# Designing a nanobody against a Campylobacter AraC family regulator

The target is an AraC family transcriptional regulator from Campylobacter, possibly a single domain of the protein.

Target sequence: MADQLYPAYGHVQTPIEALSFYRQSEPSDFIATIYEPSVYLCLRGGKMVEFSGKQYRYDTQKFLLCASDLPLLGRVEHCPFLSVSIKFQSEDILEALKEIEGQSHAGRLP

Starting nanobody, numbered sequentially along the chain rather than by an antibody scheme: DVQLVESGGGLVQPGGSLRLSCAASESISNFKMMAWYRQGPGEQRELVAVISRKGLSNYADSVKGRFTISRDNAKNMVYLLMSNLRPEDTAVYYCNRNHVPPWGQGTQVTVSS

Predicted starting complex, target first:
């Protein structure tokens, strides 16, 4: 299939375990994905994710904080899309992120 | 390579129910997600439902409230319970992990009077 040869969706794991990138060149229908405890930053474009009927968007002006493993339906709305995922596992890091909760550039997933 | 075999499809009347099964050749307990997709005649494959390794699930809008995805890690099985079936649910149903080829042969569900 075309996705196998020329993937529209490209996850790139860096040598740093906590750090990965995702790119997508064209809009698509909803795709299942798992967000893990991470900060999701957008360098280009914008993406909408959905869980339990609620929509969350992030773009170059807004990032998402995910505190748990979450099965999302995602759709890239503005292409080209490039995002960065920065994983965290420590409860201390999660607690520090909660202390910055409420900043206008942060969206928090449930 | 994990092999996934879908079964449980068939012919059913509108409003009926069906349970699809997906048997895995290896342990699924460490897979981040398992999902069901479907493809109708002349259509592209679309997501139906997804379940995480911890049992949280999500659904396409078209099936919410009617379909339930579940997993049994001990038996290496994933299920899709379909209720209140409609003609537009007619499709070949596939299970998959991480949206990654290869795809199995799928199981046909036909909803018709």
């Amino acid at each position: 299939m075309a996705d196998q040869l020329y993937p529209a969706y490209g996850h790139v794991q860096t040598p740093i375990e906590a750090l990965s990138f995702y790119r997508q060149s064209e809009p698509s229908d909803f795709i299942a994905t798992i967000y893990e405890p991470s900060v999701y930053l957008c360098l280009r474009g914008g993406k909408m994710v959905e869980f339990s009927g609620k929509q969350y968007r992030y773009d170059t002006q807004k990032f998402l904080l995910c505190a748990s493993d979450l099965p999302l339906l995602g759709r890239v709305e503005h292409c080209p899309f490039l995002s960065v995922s920065i994983k965290f596992q420590s409860e201390d890091i999660l607690e520090a992120l909660k202390e910055i909760e409420g900043q206008s550039h942060a969206g928090r997933l449930p | 390579d994990v092999q996934l075999v879908e079964s449980g499809g068939g012919l059913v009347q509108p409003g009926g129910s069906l349970r699809l099964s997906c048997a895995a050749s290896e342990s699924i307990s460490n897979f981040k997600m398992m999902a069901w997709y479907r493809q109708g005649p002349g259509e592209q494959r679309e997501l139906v439902a997804v379940i995480s390794r911890k049992g949280l699930s999500n659904y396409a809008d078209s099936v919410k409230g009617r379909f339930t995805i579940s997993r049994d890690n001990a038996k290496n099985m994933v299920y899709l319970l379909m209720s209140n079936l409609r003609p537009e649910d007619t499709a070949v149903y596939y299970c998959n992990r991480n949206h990654v080829p290869p795809w199995g042969q799928g199981t046909q569900v036909t909803v018709s009077s």

All structures and outcomes here are computed rather than measured, with each effect judged by comparing predicted interfaces.

## Position 58 and the CDR3 loop

Round 1 makes N58S in CDR2 of the binder, and predicted affinity is lower. In the parent, N58 hydrogen bonds to the backbone of target E50 and P71 and to the E50 side chain, while resting against target F51 and L73. Serine is shorter and lacks the amide that can donate and accept hydrogen bonds in several directions. It probably cannot span this site, although the mutant's placement is too uncertain to show which contacts survive. The starting design remains the parent.

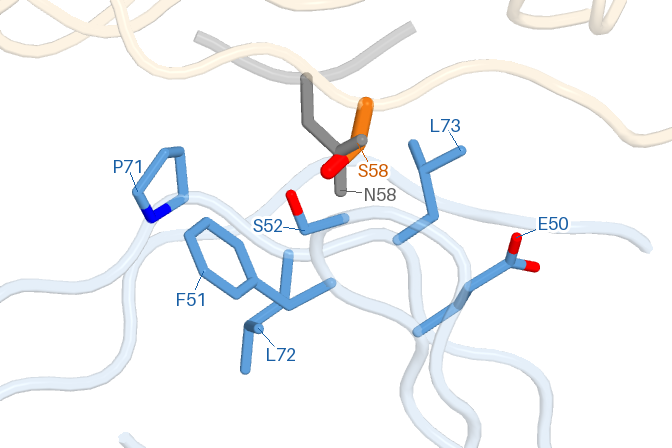
N58S near target E50, F51, P71 and L73, with the old side chain in gray, the new one in orange and target residues in blue. In every panel, a dashed line is a polar contact in that particular model; the text counts only contacts that most of the models share.

In round 2, the CDR3 mutation V100N is expected to enhance affinity. Neither valine nor asparagine makes steady contact with the target. The only new interaction brings binder D61 near target E50, a pairing of negative charges that does not explain a gain. An effect on the shape of the loop is possible. V100N is carried forward.

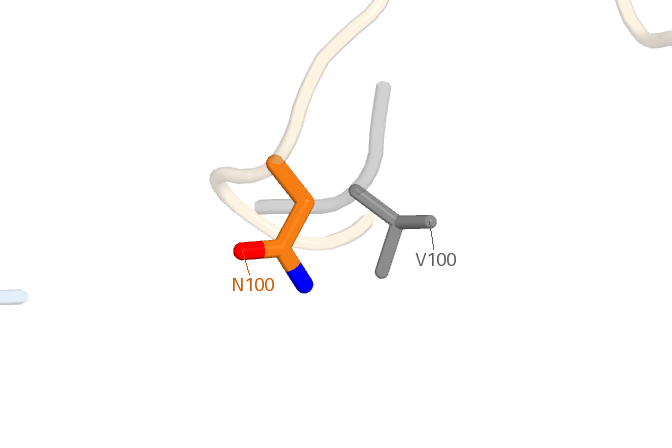
V100N, with no target residue near enough to be shown.

Round 3 adds N98S, also in CDR3, and the design is more likely to bind, by the model. Position 98 has no consistent contact with the target before or after. Binder D61 is no longer close to target E50, which may relieve some repulsion, but that pairing appeared with the previous gain and is a weak explanation. The parent now carries N98S+V100N.

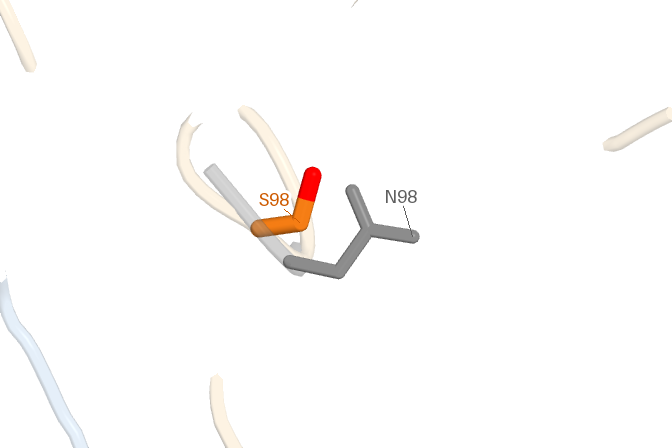
N98S, with no target residue within drawing distance.

## Around target residues 30 to 34

Round 4 tests M33A in CDR1, which is predicted to impair binding. The parent's methionine lies against A32 and I34 on a target strand, whereas alanine reaches only I34. Elsewhere, binder L47 picks up target I31, and binder D61 again approaches target E50. A long, flexible, nonpolar side chain can mold itself to a strand surface, and a methyl group probably leaves part of that surface uncovered. M33 stays.

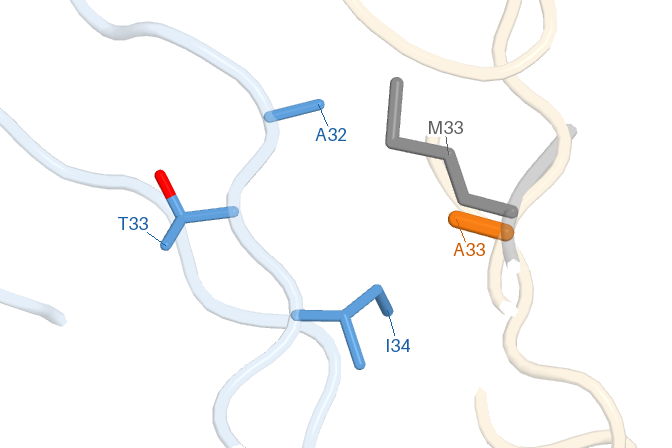
M33A beside target A32, T33 and I34.

With P101A in round 5, predicted affinity is much higher. Neither residue at this CDR3 position holds a contact with the target, but the interface changes around it. Binder Y37, in the framework, gains a hydrogen bond to the backbone of target A32, binder L47 meets target F30, and binder K32 settles against target I34. The salt bridge from binder K64 to target E50 is lost.

Proline restricts the backbone, so replacing it may let the loop relax and the framework sit closer to the target strand. The parent becomes N98S+V100N+P101A.

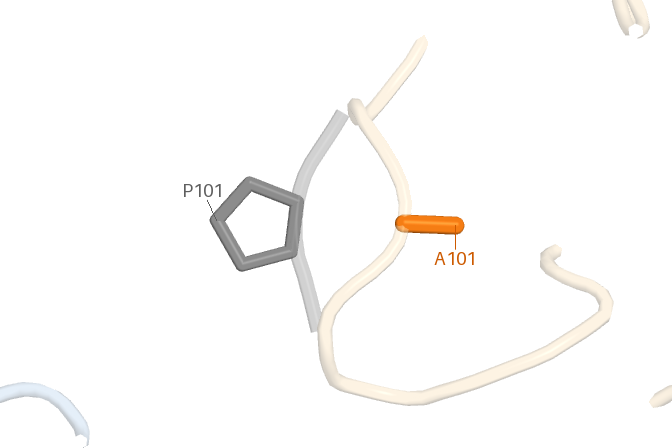
P101A, with the old binder overlaid on the new pose and no target residue close enough to appear.

## The CDR2 and CDR3 sides of the interface

Round 6 introduces S57D in CDR2 and leaves predicted affinity essentially unchanged. Serine and aspartate both only graze target F51 and P71. The added charge seems neither to find a partner nor to disturb the packing, as would be expected at the edge of an interface. The parent keeps S57.

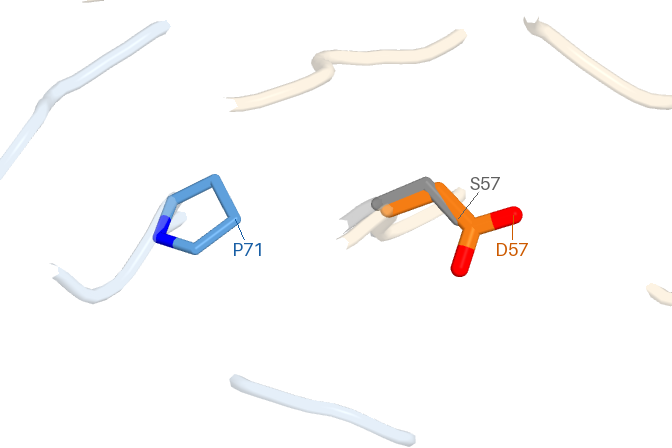
S57D near target P71.

Round 7 returns to N58S, now in the current parent, and the mutation is expected to reduce affinity. Here N58 hydrogen bonds to the backbone of target E50, S52 and P71 and fits against target F51, P71 and L73. Serine retains only the bond to the P71 backbone. This supports the inference from round 1: a hydroxyl can supply part of the hydrogen bonding, but the longer amide is needed to bridge the two target segments. N58 is retained.

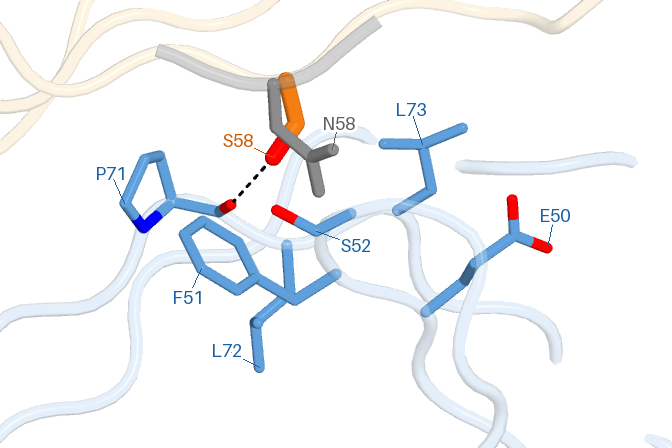
N58S among target E50, F51, S52, P71 and L73.

The CDR3 mutation H99K, in round 8, makes the design far less likely to bind, by the model. The histidine ring lies on target I31, and lysine forms no stable contact in its place. Binder Y37 also loses its hydrogen bond to target A32, and binder L47 leaves target F30 and I31, although the salt bridge between binder K64 and target E50 returns. A flexible, charged side chain is probably a poor cover for isoleucine, and its effect seems to spread to the framework contacts. The parent is unchanged.

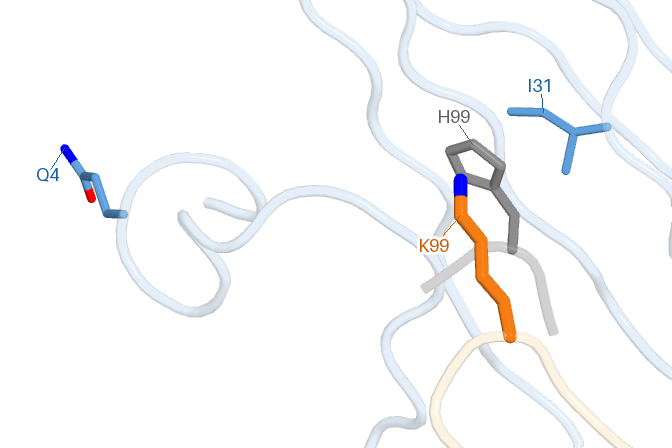
H99K near target Q4 and I31.

In round 9, S52G in the binder's CDR2 has little effect on predicted affinity. The serine sits against target P71, while glycine just brushes P71 and I34. The serine contact apparently contributes little, perhaps because binder V50, L56 and N58 also surround that proline. The mutation is not adopted.

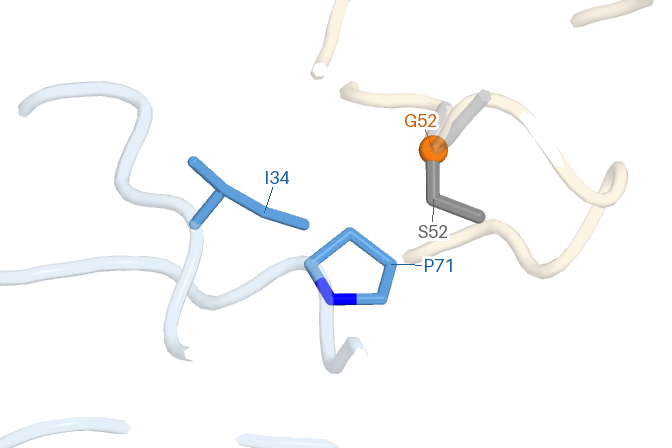
Binder S52G near target I34 and P71.

Round 10 makes N100L in CDR3, and predicted affinity is much lower. Leucine, like asparagine, has no steady target partner. The visible change is in CDR1, where binder K32 no longer lies against target I34 and E36. The two side chains at position 100 are similar in size, so the polarity or backbone preferences of asparagine may matter more than its bulk. N100 stays.

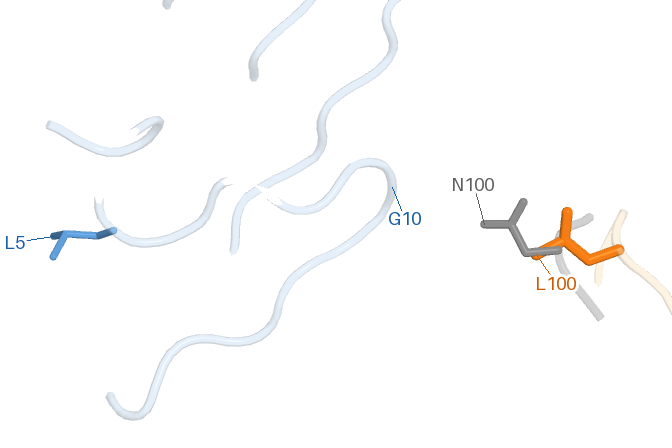
N100L with target L5 and G10 nearby.

N100T, in round 11, is predicted to impair binding severely. Threonine does not engage the target either. Binder K32 loses target I34, binder M33 loses target T33, and the hydrogen bond from binder Y37 to target A32 disappears, while binder K64 regains its salt bridge to target E50.

Since threonine is polar, polarity alone is not enough. Asparagine adopts backbone conformations that are unfavorable for valine, leucine and threonine, so a role in shaping CDR3 would fit all four residues, though the contacts do not establish it. The parent keeps N100.

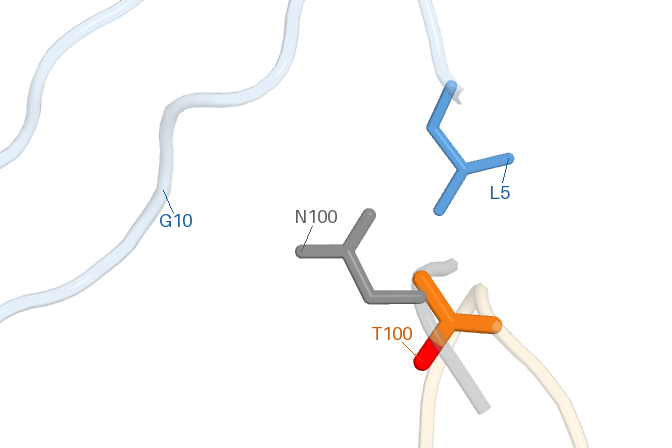
N100T in the vicinity of target L5 and G10.

## CDR1 and the target strand

Round 12 places M33K in CDR1, and the mutation is expected to reduce affinity sharply. The parent's methionine spans target A32, T33 and I34, and the model finds no reliable binding arrangement for the mutant. Lysine has comparable length but ends in a charge, which is costly to bury against a largely nonpolar surface. Taken with M33A, this suggests that the position needs both reach and hydrophobic character. M33 is kept.

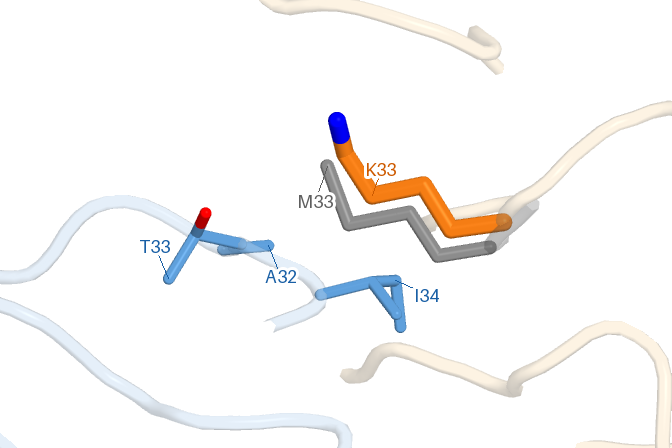
M33K against target A32, T33 and I34.

After the neighboring mutation K32V in round 13, the design is less likely to bind, by the model. Binder K32 runs along target I34 and E36 and forms a salt bridge with E36. Valine loses the bridge and makes only glancing contact with I34. It also removes a positive charge from near target K87, but any relief appears too small to compensate. Lysine seems to suit this spot because its hydrocarbon stem covers the isoleucine while its tip reaches the glutamate. The parent retains K32.

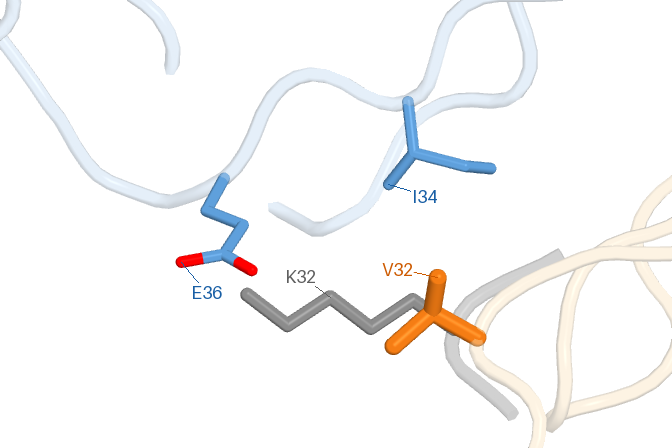
K32V beside target I34 and E36.

## Around target P71 and I31

Round 14 tests V50S in CDR2, and predicted affinity is far lower. Binder V50 touches both target A32 and P71, linking the two main stretches of the binding site. The serine mutant cannot be positioned with confidence, so its contacts are unknown. A smaller, polar side chain probably leaves a gap and puts a hydroxyl in nonpolar surroundings. V50 stays.

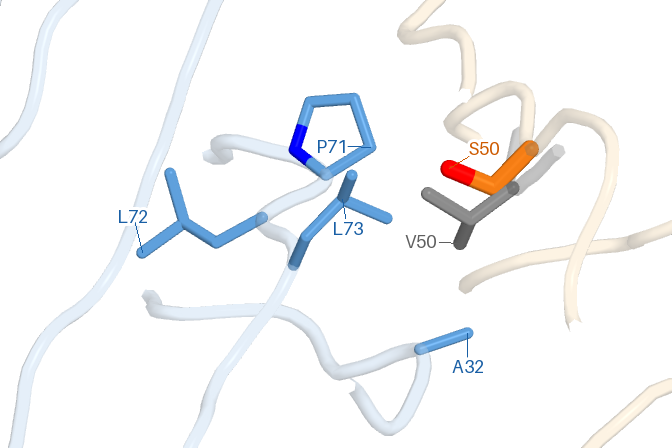
V50S near target A32, P71, L72 and L73.

With L56I in round 15, also in CDR2, predicted affinity is about the same. Both isomers nestle against target F51 and P71. The patch appears to accept either branching pattern when size and hydrophobicity are preserved. The parent keeps L56.

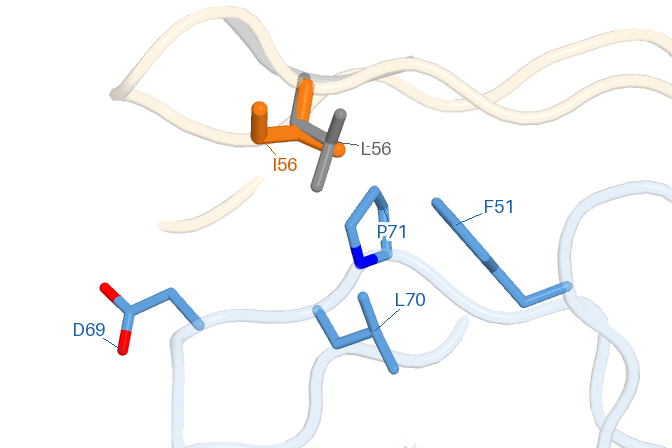
L56I near target F51, D69, L70 and P71.

Round 16 makes H99W in CDR3, which is expected to leave affinity much as it is. Tryptophan rests on target I31, just as histidine does. Set beside H99K, this suggests that a flat aromatic ring suits the position, while a larger ring adds nothing. H99 is retained.

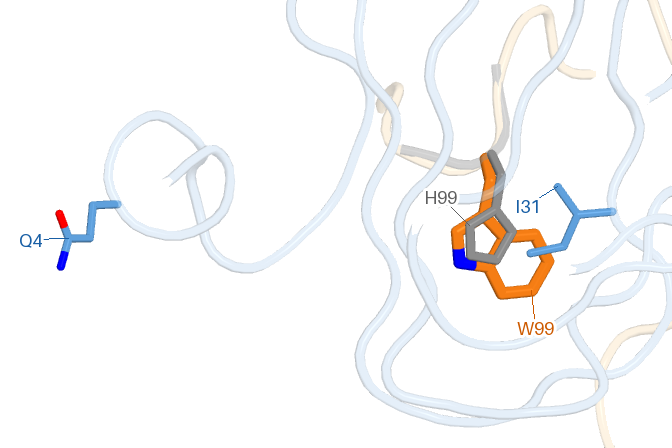
H99W near target Q4 and I31.

In round 17, S57A in CDR2 leaves the design about as likely to bind, by the model. Alanine, like serine, is only marginally in contact with target F51 and P71. Serine, aspartate and alanine all fare similarly, so this side chain probably contributes little. The parent is unchanged.

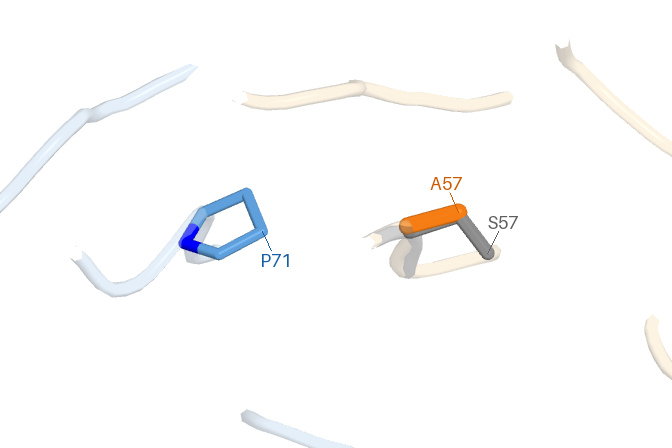
S57A close to target P71.

## The whole interface

The best design is N98S+V100N+P101A. Its predicted affinity is much higher than that of the starting nanobody, and its interface is modelled with confidence.

Final sequence: DVQLVESGGGLVQPGGSLRLSCAASESISNFKMMAWYRQGPGEQRELVAVISRKGLSNYADSVKGRFTISRDNAKNMVYLLMSNLRPEDTAVYYCNRSHNAPWGQGTQVTVSS

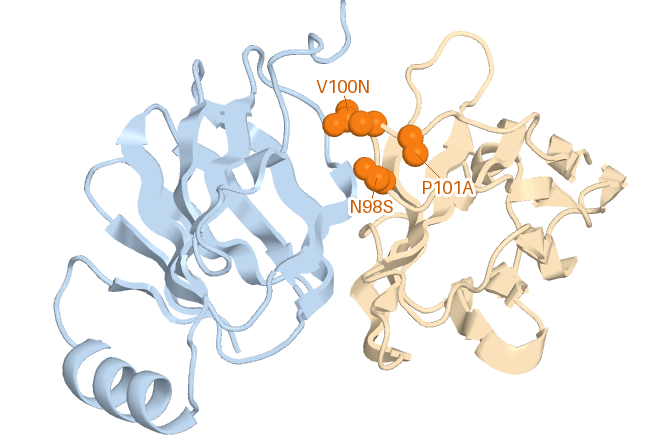
The final complex, with the target in pale blue, the binder in pale orange and the side chains that differ from the start as orange spheres.

The predictions favor a binder that covers two mostly nonpolar areas of the target: F30 to I34, and the patch formed by F51, P71 and L73. On the binder, this calls for a long hydrophobic residue such as methionine at 33, a compact one such as valine at 50, and an aromatic ring at 99. Leucine and isoleucine serve equally at 56. Asparagine at 58 supplies hydrogen bonds to the target backbone, and lysine at 32 pairs with target E36. Framework Y37 and L47 also contact the first area, although neither is tested by mutation.

In the binder's CDR3, the predictions favor S98, N100 and A101, which seem to act indirectly, while positions 52 and 57 in CDR2 tolerate the small residues tried. The changes to avoid are lysine at 33 or 99, shorter side chains at 32, 33 or 58, serine at 50, valine, leucine or threonine at 100, and a return to proline at 101.